Nanobody design against a DUF5071 domain-containing protein

The target, a DUF5071 domain-containing protein from Bacillales: MDHLREYLPKDKHDFESVAVLKGLEREKITELIPNLLEWLRDMNWPIAAEIARLLLRYPEEVIPHLWMVLRSGDEIWKYWCLEYLVGELPRIHFLVFKEELERIANQPTRGEELEEVHSAARRVLEFFGTN

The starting binder, a 119-residue nanobody: EVQLLESGGGLVQPGGSLRLSCAASGRSFSGSSMAWFRQAPGKERELVSEITRLGSIAYADSVKGRFTISRDNSKNTLYLQMNSLKPEDTAVYYCNAARRTPSGRAEYWGQGTLVTVSS

Backbone model:
């Protein structure tokens, strides 16, 4: 892990590191997933969308880390991960989140409501035809 | 109207290979999630593989390692490379496209192409 940290973006404009990450072996990139998910805390960061697209190449491997985000209490991070990752997953992998998205859409916490996480969950459920 | 037209089905021996194609017309292909489904006689239609609009890929467990999905947005074509075919793969294979709309979801199906795996 420590040697892999050299591949992480150095700042929000480091598109060169993102380009290098796109060429890494699966084994290396999957170890970096938790660190790469940090860039989705704010999708206004210039490299964030490219990192989201990179993570979508590993839909099975991101699932455990998406659950960590959903449990985190960071409602803005949840919002962006629903919009840019969960909503873009293959149907097979979306299904693991269906029950939690239904909870968020219908019984949001106060924080989820304030940050519009319930609206994001509803949009994802509508796309997959499961609301 | 969007039309999806599958081709490449046929009769093949166990252990053989086939490549299915699905040509899309009418609407933008690149904005859609594309999938292959199959339906064997007397069974429910099942998802075989999906490639999303952003290139995320999934396979049913029964075909992992044997089938490869791909898309070519410049040709508006979805592909399924099927290797190491088994009699259990015998089915009508359907192309499916789904895209987000202001009202929720638009979904389109092809007519299907028959794959028969038999000696």
């Amino acid at each position: 892990m420590d040697h892999l940290r050299e591949y992480l973006p150095k700042d929000k404009h480091d598109f060169e590191s993102v380009a290098v990450l796109k060429g890494l072996e699966r084994e290396k990139i999957t170890e970096l997933i938790p660190n790469l998910l940090e860039w989705l805390r704010d999708m206004n960061w210039p490299i964030a969308a490219e990192i989201a697209r990179l993570l979508l190449r590993y839909p099975e491997e991101v699932i455990p880390h998406l659950w960590m985000v959903l449990r985190s209490g960071d409602e803005i991070w949840k919002y962006w991960c629903l919009e840019y990752l969960v909503g873009e997953l293959p149907r097979i992998h979306f299904l693991v989140f269906k029950e939690e998205l239904e909870r968020i859409a219908n019984q949001p916490t106060r924080g989820e409501e304030l940050e519009e996480v319930h609206s994001a969950a509803r949009r994802v459920l509508e796309f997959f035809g499961t609301n | 109207e969007v039309q999806l037209l599958e081709s490449g089905g046929g009769l093949v021996q166990p252990g053989g290979s086939l490549r299915l194609s699905c040509a899309a017309s009418g609407r933008s292909f690149s904005g859609s999630s594309m999938a292959w489904f199959r339906q064997a006689p007397g069974k429910e239609r099942e998802l075989v593989s999906e490639i999303t609009r952003l290139g995320s890929i999934a396979y049913a467990d029964s075909v992992k390692g044997r089938f490869t999905i791909s898309r070519d947005n410049s040709k508006n074509t979805l592909y399924l490379q099927m290797n190491s075919l088994k009699p259990e793969d015998t089915a009508v294979y359907y192309c499916n496209a789904a895209r987000r709309t202001p009202s929720g979801r638009a979904e389109y199906w092809g007519q299907g192409t028959l794959v028969t795996v038999s000696s």

The site is mostly helical. The binder's CDR2 lies against target L56, E88 and P90, while CDR3 meets target R91, F127 and F128 near the C-terminus. Numbering runs sequentially along each chain, not by an antibody scheme. All structures and binding changes here are computed predictions, not measurements. Each step makes replacements in the template, the best binder so far.

The first step combines E50→Y, S56→K, A98→W and R100→F. Binder E50 touches target P90 and the R91 backbone, S56 touches target L56 and P90, R100 rests on target F127, and A98 has no steady contact. According to the prediction, the variant binds far worse than the template. It has no reliable pose, so the cause is uncertain, though bulky side chains may crowd the interface.

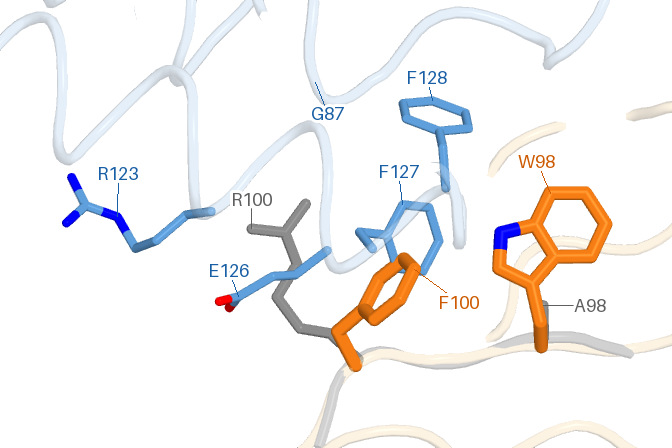
R100→F and A98→W overlaid on the template's pose near target R123 and F127, with old side chains gray, new ones orange and target residues blue. These views use one predicted model apiece and draw its polar contacts as dashes; the text follows the consensus of the predictions, so the two can differ.

Next come T52→V, L54→Y, S56→R and R100→E. Binder T52 lies against target P90 and L54 against target L56 and E88, with S56 and R100 as before. Introduced together, these are a major setback for predicted binding. No dependable pose emerges, plausibly because so many contact residues change size or charge at once.

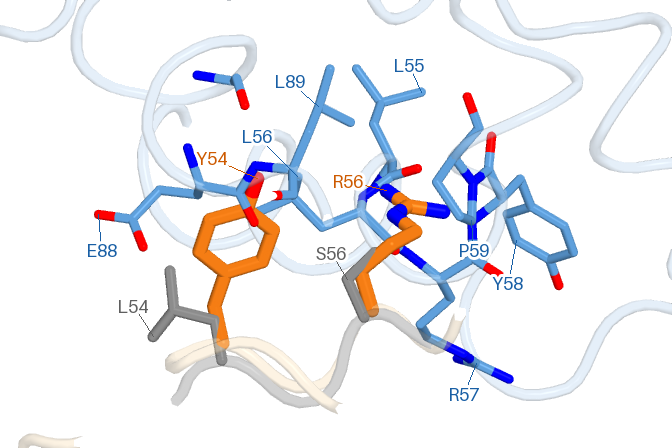
L54→Y and S56→R overlaid on the template's pose near target L56, P59 and E88.

M34→L changes a CDR1 residue with no steady target contact. Relative to the template, it is likely neutral for binding and is not kept. Leucine makes no contact either, and one hydrophobic side chain presumably stands in for the other.

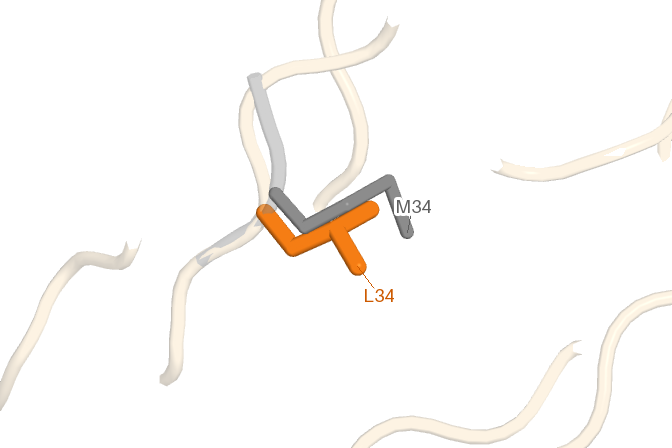
M34→L, with no target residue close enough to draw.

A98→R and S103→G alter CDR3 positions that have no regular contact with the target. The variant is predicted to bind better and becomes the template. Binder R98 packs against target R91 and F127 and hydrogen-bonds to the F127 backbone, while G103 stays clear. Binder R105 loses its bond to the target F128 backbone, gains one to G129, and no longer sits near target R91. The added contacts of R98 may outweigh its own like-charge proximity to R91, but neither replacement is tested alone.

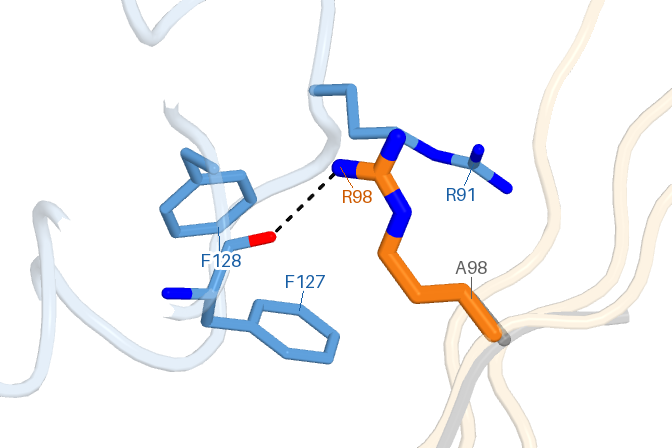
A98→R beside target R91, F127 and F128.

N96→T replaces a binder residue that now hydrogen-bonds to target R91. The change is neutral for predicted binding, and N96 stays. Threonine only grazes R91, but binder F37 now packs against that arginine, which may compensate.

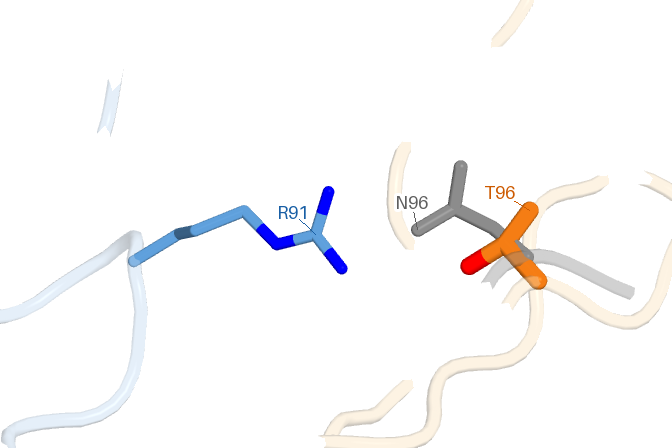
N96→T beside target R91.

The next step makes F29→I and L54→N, along with the reversions R98→A and G103→S. Binder L54 packs against target L56 and E88, R98 against target R91 and F127, and the other two have no steady contact. The set is likely very detrimental to binding. N54 still touches L56 and hydrogen-bonds to E88, but A98 loses F127 and binder R105 is again near target R91. Undoing the earlier gain probably contributes, as may a polar side chain against the target's leucine.

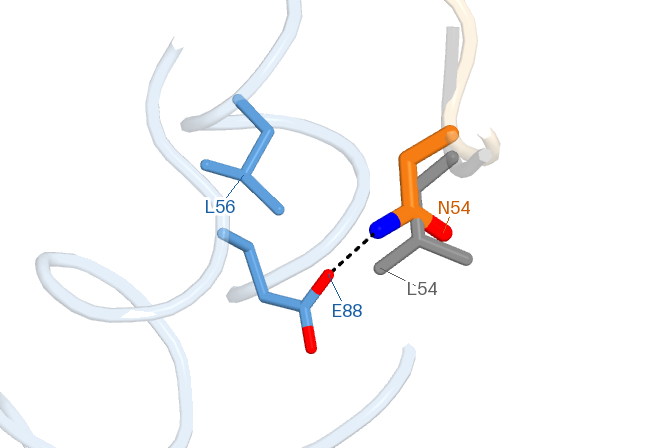
L54→N beside target L56 and E88.

R98→H and R105→S replace binder arginines that both pack on target F127 and bond to its backbone; R105 also bonds to the target's E126 and G129 backbone. According to the prediction, binding is about the same, so the template stands. H98 and S105 both keep the packing and backbone bond at F127, and H98 also touches target F128. This suggests that holding F127 matters more here than positive charge.

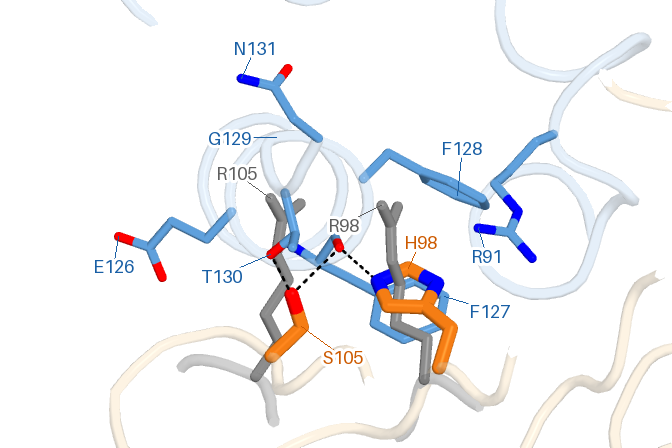
R105→S and R98→H near target R91, F127 and F128.

S56→R is then paired with R100→S. Binder S56 bonds to the target L56 backbone and touches P90, while R100 bonds to the target G87 backbone and rests on F127. The pair is a severe setback for modelled binding, and no pose can be assigned with confidence. Arginine may be too long for the serine's niche, or serine too short to bridge G87 and F127.

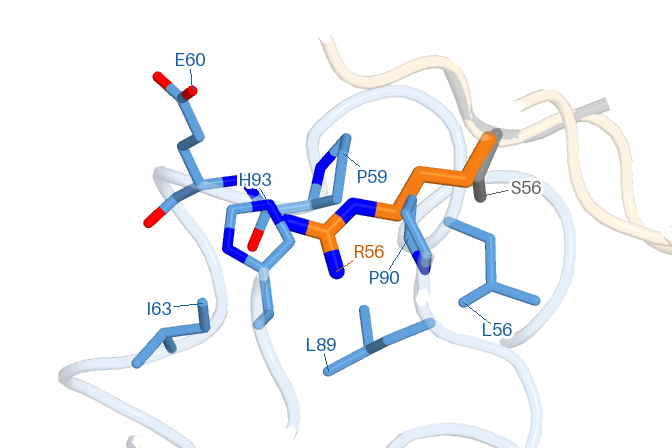
S56→R overlaid on the template's pose near target L56, P59 and P90.

E50→A, R53→P, N96→Y and R98→Y follow. Binder E50 and R53 form salt bridges with target R91 and E88 respectively, N96 bonds to R91, and R98 contacts R91 and F127. These replacements are likely highly detrimental to binding. The nanobody adopts another pose, with A50 on target F127, P53 on target E83 and Y84, and Y98 against target Y79, E116 and R123. Losing these salt bridges may remove what sets its orientation.

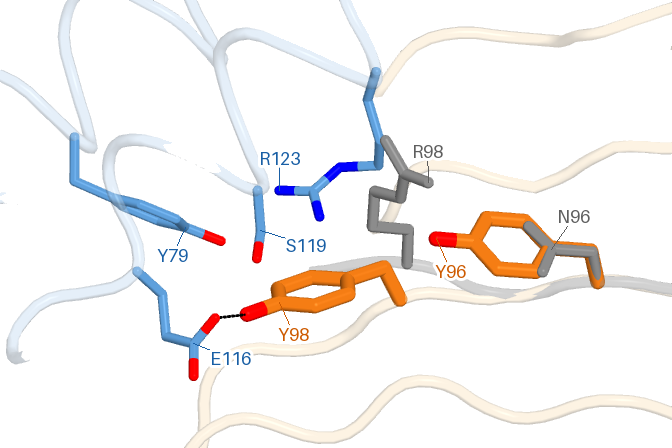
R98→Y and N96→Y, with template and variant superimposed, near target Y79, E116 and R123.

F29→I is now made alone, at a CDR1 position with no steady target contact. The variant is predicted to bind better and becomes the template. Isoleucine also stays off the target, so the contacts do not explain the gain; an effect on loop shape is possible. The earlier loss in a variant carrying I29 therefore probably comes from the accompanying replacements.

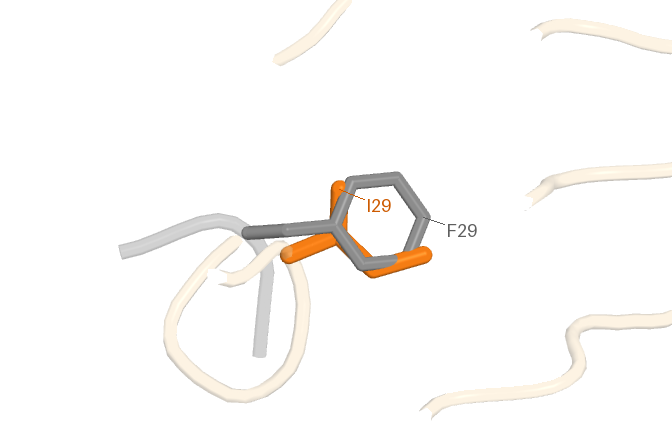
F29→I, with no target residue near enough to draw.

R53→K changes the binder's salt-bridge partner for target E88. It is a setback for predicted binding. Lysine keeps the charge but hardly reaches E88, suggesting that the bridge depends on arginine's longer reach and broad guanidinium group.

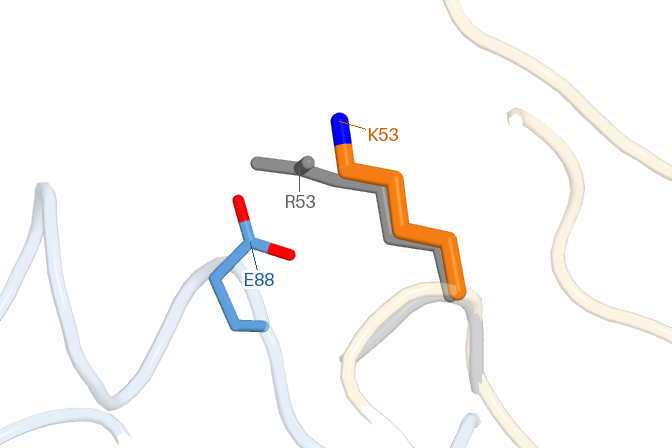
R53→K beside target E88.

Another step combines T52→N, L54→A, A58→V and E107→D. Binder T52 and A58 touch target P90, L54 touches target L56 and E88, and E107 forms a salt bridge with target R91. The set is likely very harmful to binding, and the pose is left undetermined. Shortening L54 and E107 may open gaps while the other changes disturb the fit around P90.

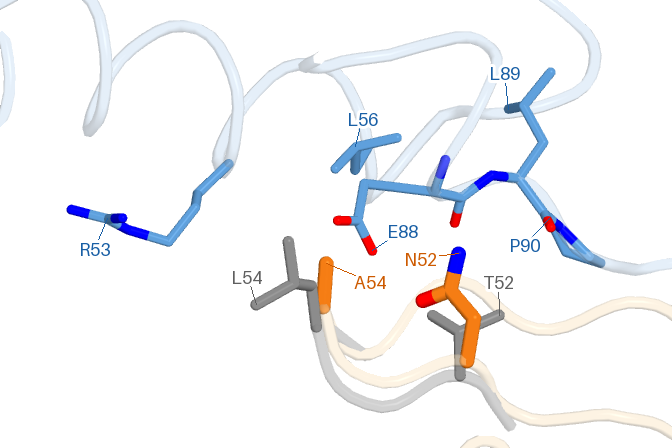
L54→A and T52→N overlaid on the template's pose near target L56, E88 and P90.

I57→M alters a CDR2 residue that only brushes target P59 and P90. According to the prediction, the variant binds no differently, and I57 stays. Methionine makes the same glancing contact, as might be expected at the interface's edge.

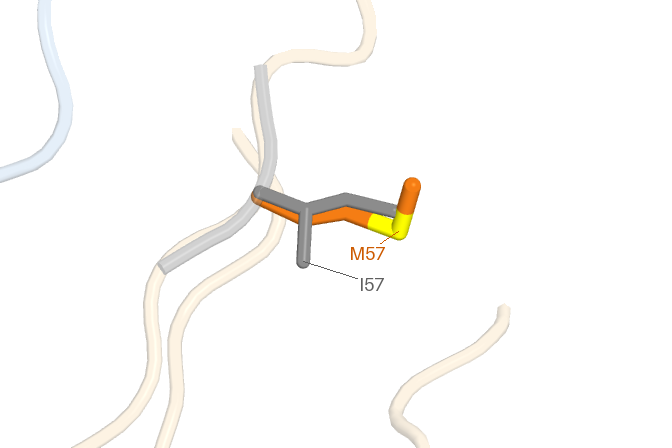
I57→M, with no target residue within drawing range.

L54→F comes with R100→E. Binder L54 lies on target L56 and E88, and R100 packs on target F127 while bonding to the target's G87 and R123 backbone. Together they are a large setback for predicted binding. F54 keeps leucine's contacts and adds target R53, whereas E100 loses the backbone bonds and scarcely meets F127. Glutamate cannot donate hydrogen bonds to carbonyls as arginine does, making it the likelier cause, though the pair is not separated.

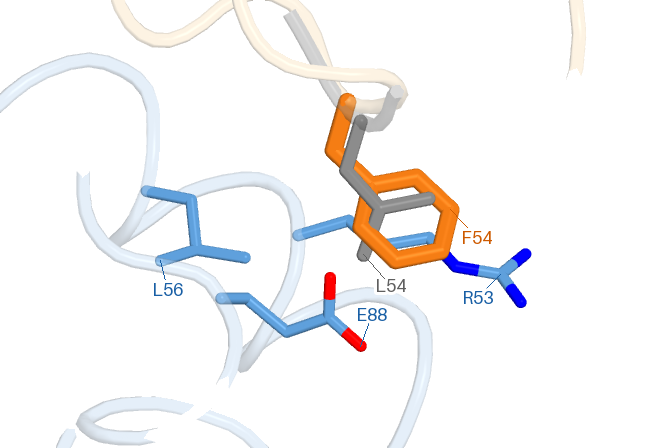
L54→F beside target R53, L56 and E88.

P102→E changes a CDR3 residue with no regular target contact. It is likely neutral for binding, and the template is unchanged. Glutamate finds no partner either, so this position probably faces solvent.

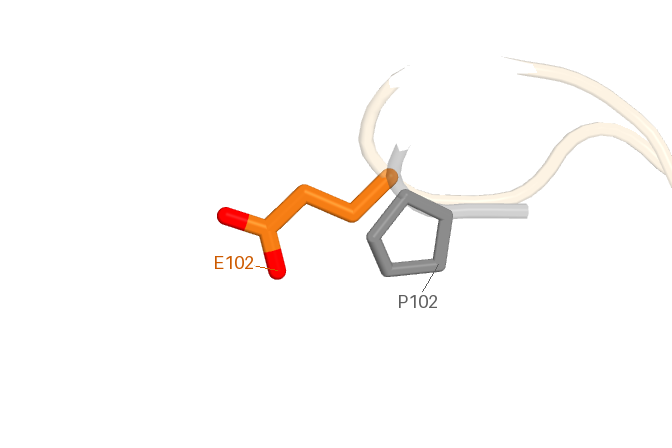
P102→E, with no target residue close enough to show.

G31→N, G55→E, P102→E and R105→N are made together. Of the old binder residues, only R105 steadily meets the target, packing on F127 and bonding to the F127 and G129 backbone. The variant is predicted to bind better, and all four are kept. N105 retains those contacts and adds hydrogen bonds to target N131 and the E126 backbone, while binder R98 stops packing on target R91 and bonds to the G129 backbone. N31, E55 and E102 stay off the target. An amide can both donate and accept hydrogen bonds, which may suit this chain end, but R105→N is not tested alone.

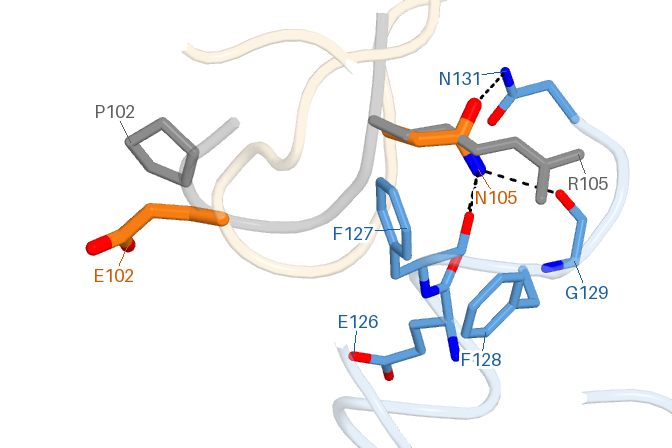
R105→N and P102→E, with target E126, F127, G129 and N131 drawn.

The best design overall carries F29→I, G31→N, G55→E, A98→R, P102→E, S103→G and R105→N. It has a confidently modelled interface and is predicted to bind far better than the starting nanobody.

Final sequence: EVQLLESGGGLVQPGGSLRLSCAASGRSISNSSMAWFRQAPGKERELVSEITRLESIAYADSVKGRFTISRDNSKNTLYLQMNSLKPEDTAVYYCNARRRTEGGNAEYWGQGTLVTVSS

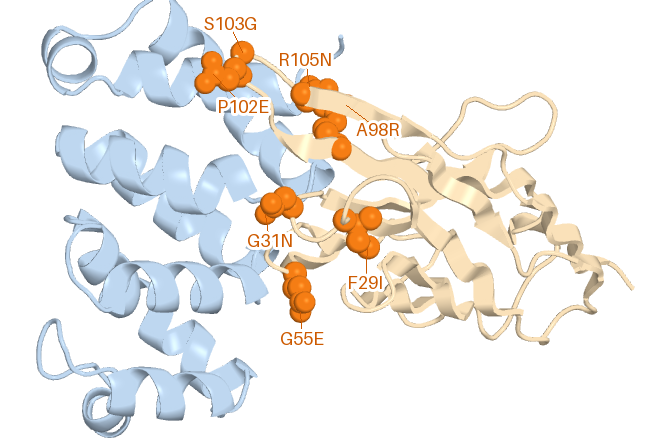
The final complex, with the target pale blue, the binder pale orange and side chains that differ from the start as orange spheres.

On the CDR2 side, the predictions favor a close fit around target L56 and P90, supplied by binder L54 and the small T52, S56 and A58. They favor complementary charges nearby: binder R53 for target E88, where lysine falls short, and binder E50 and E107 for target R91. Framework K64 also pairs with target E60, though it is never varied.

In CDR3, the predictions favor side chains that pack on target F127 while hydrogen-bonding to the nearby backbone. Arginine fills that role at binder positions 98 and 100, and asparagine at 105, with H98 and S105 tolerated as a pair. Away from the interface, I29 is favored over phenylalanine.

The predictions argue against long basic residues at binder position 56 and against giving up binder E50, L54 or R100. Every variant making such a change loses heavily in predicted binding, but each carries other replacements too, so no single one can be assigned the loss.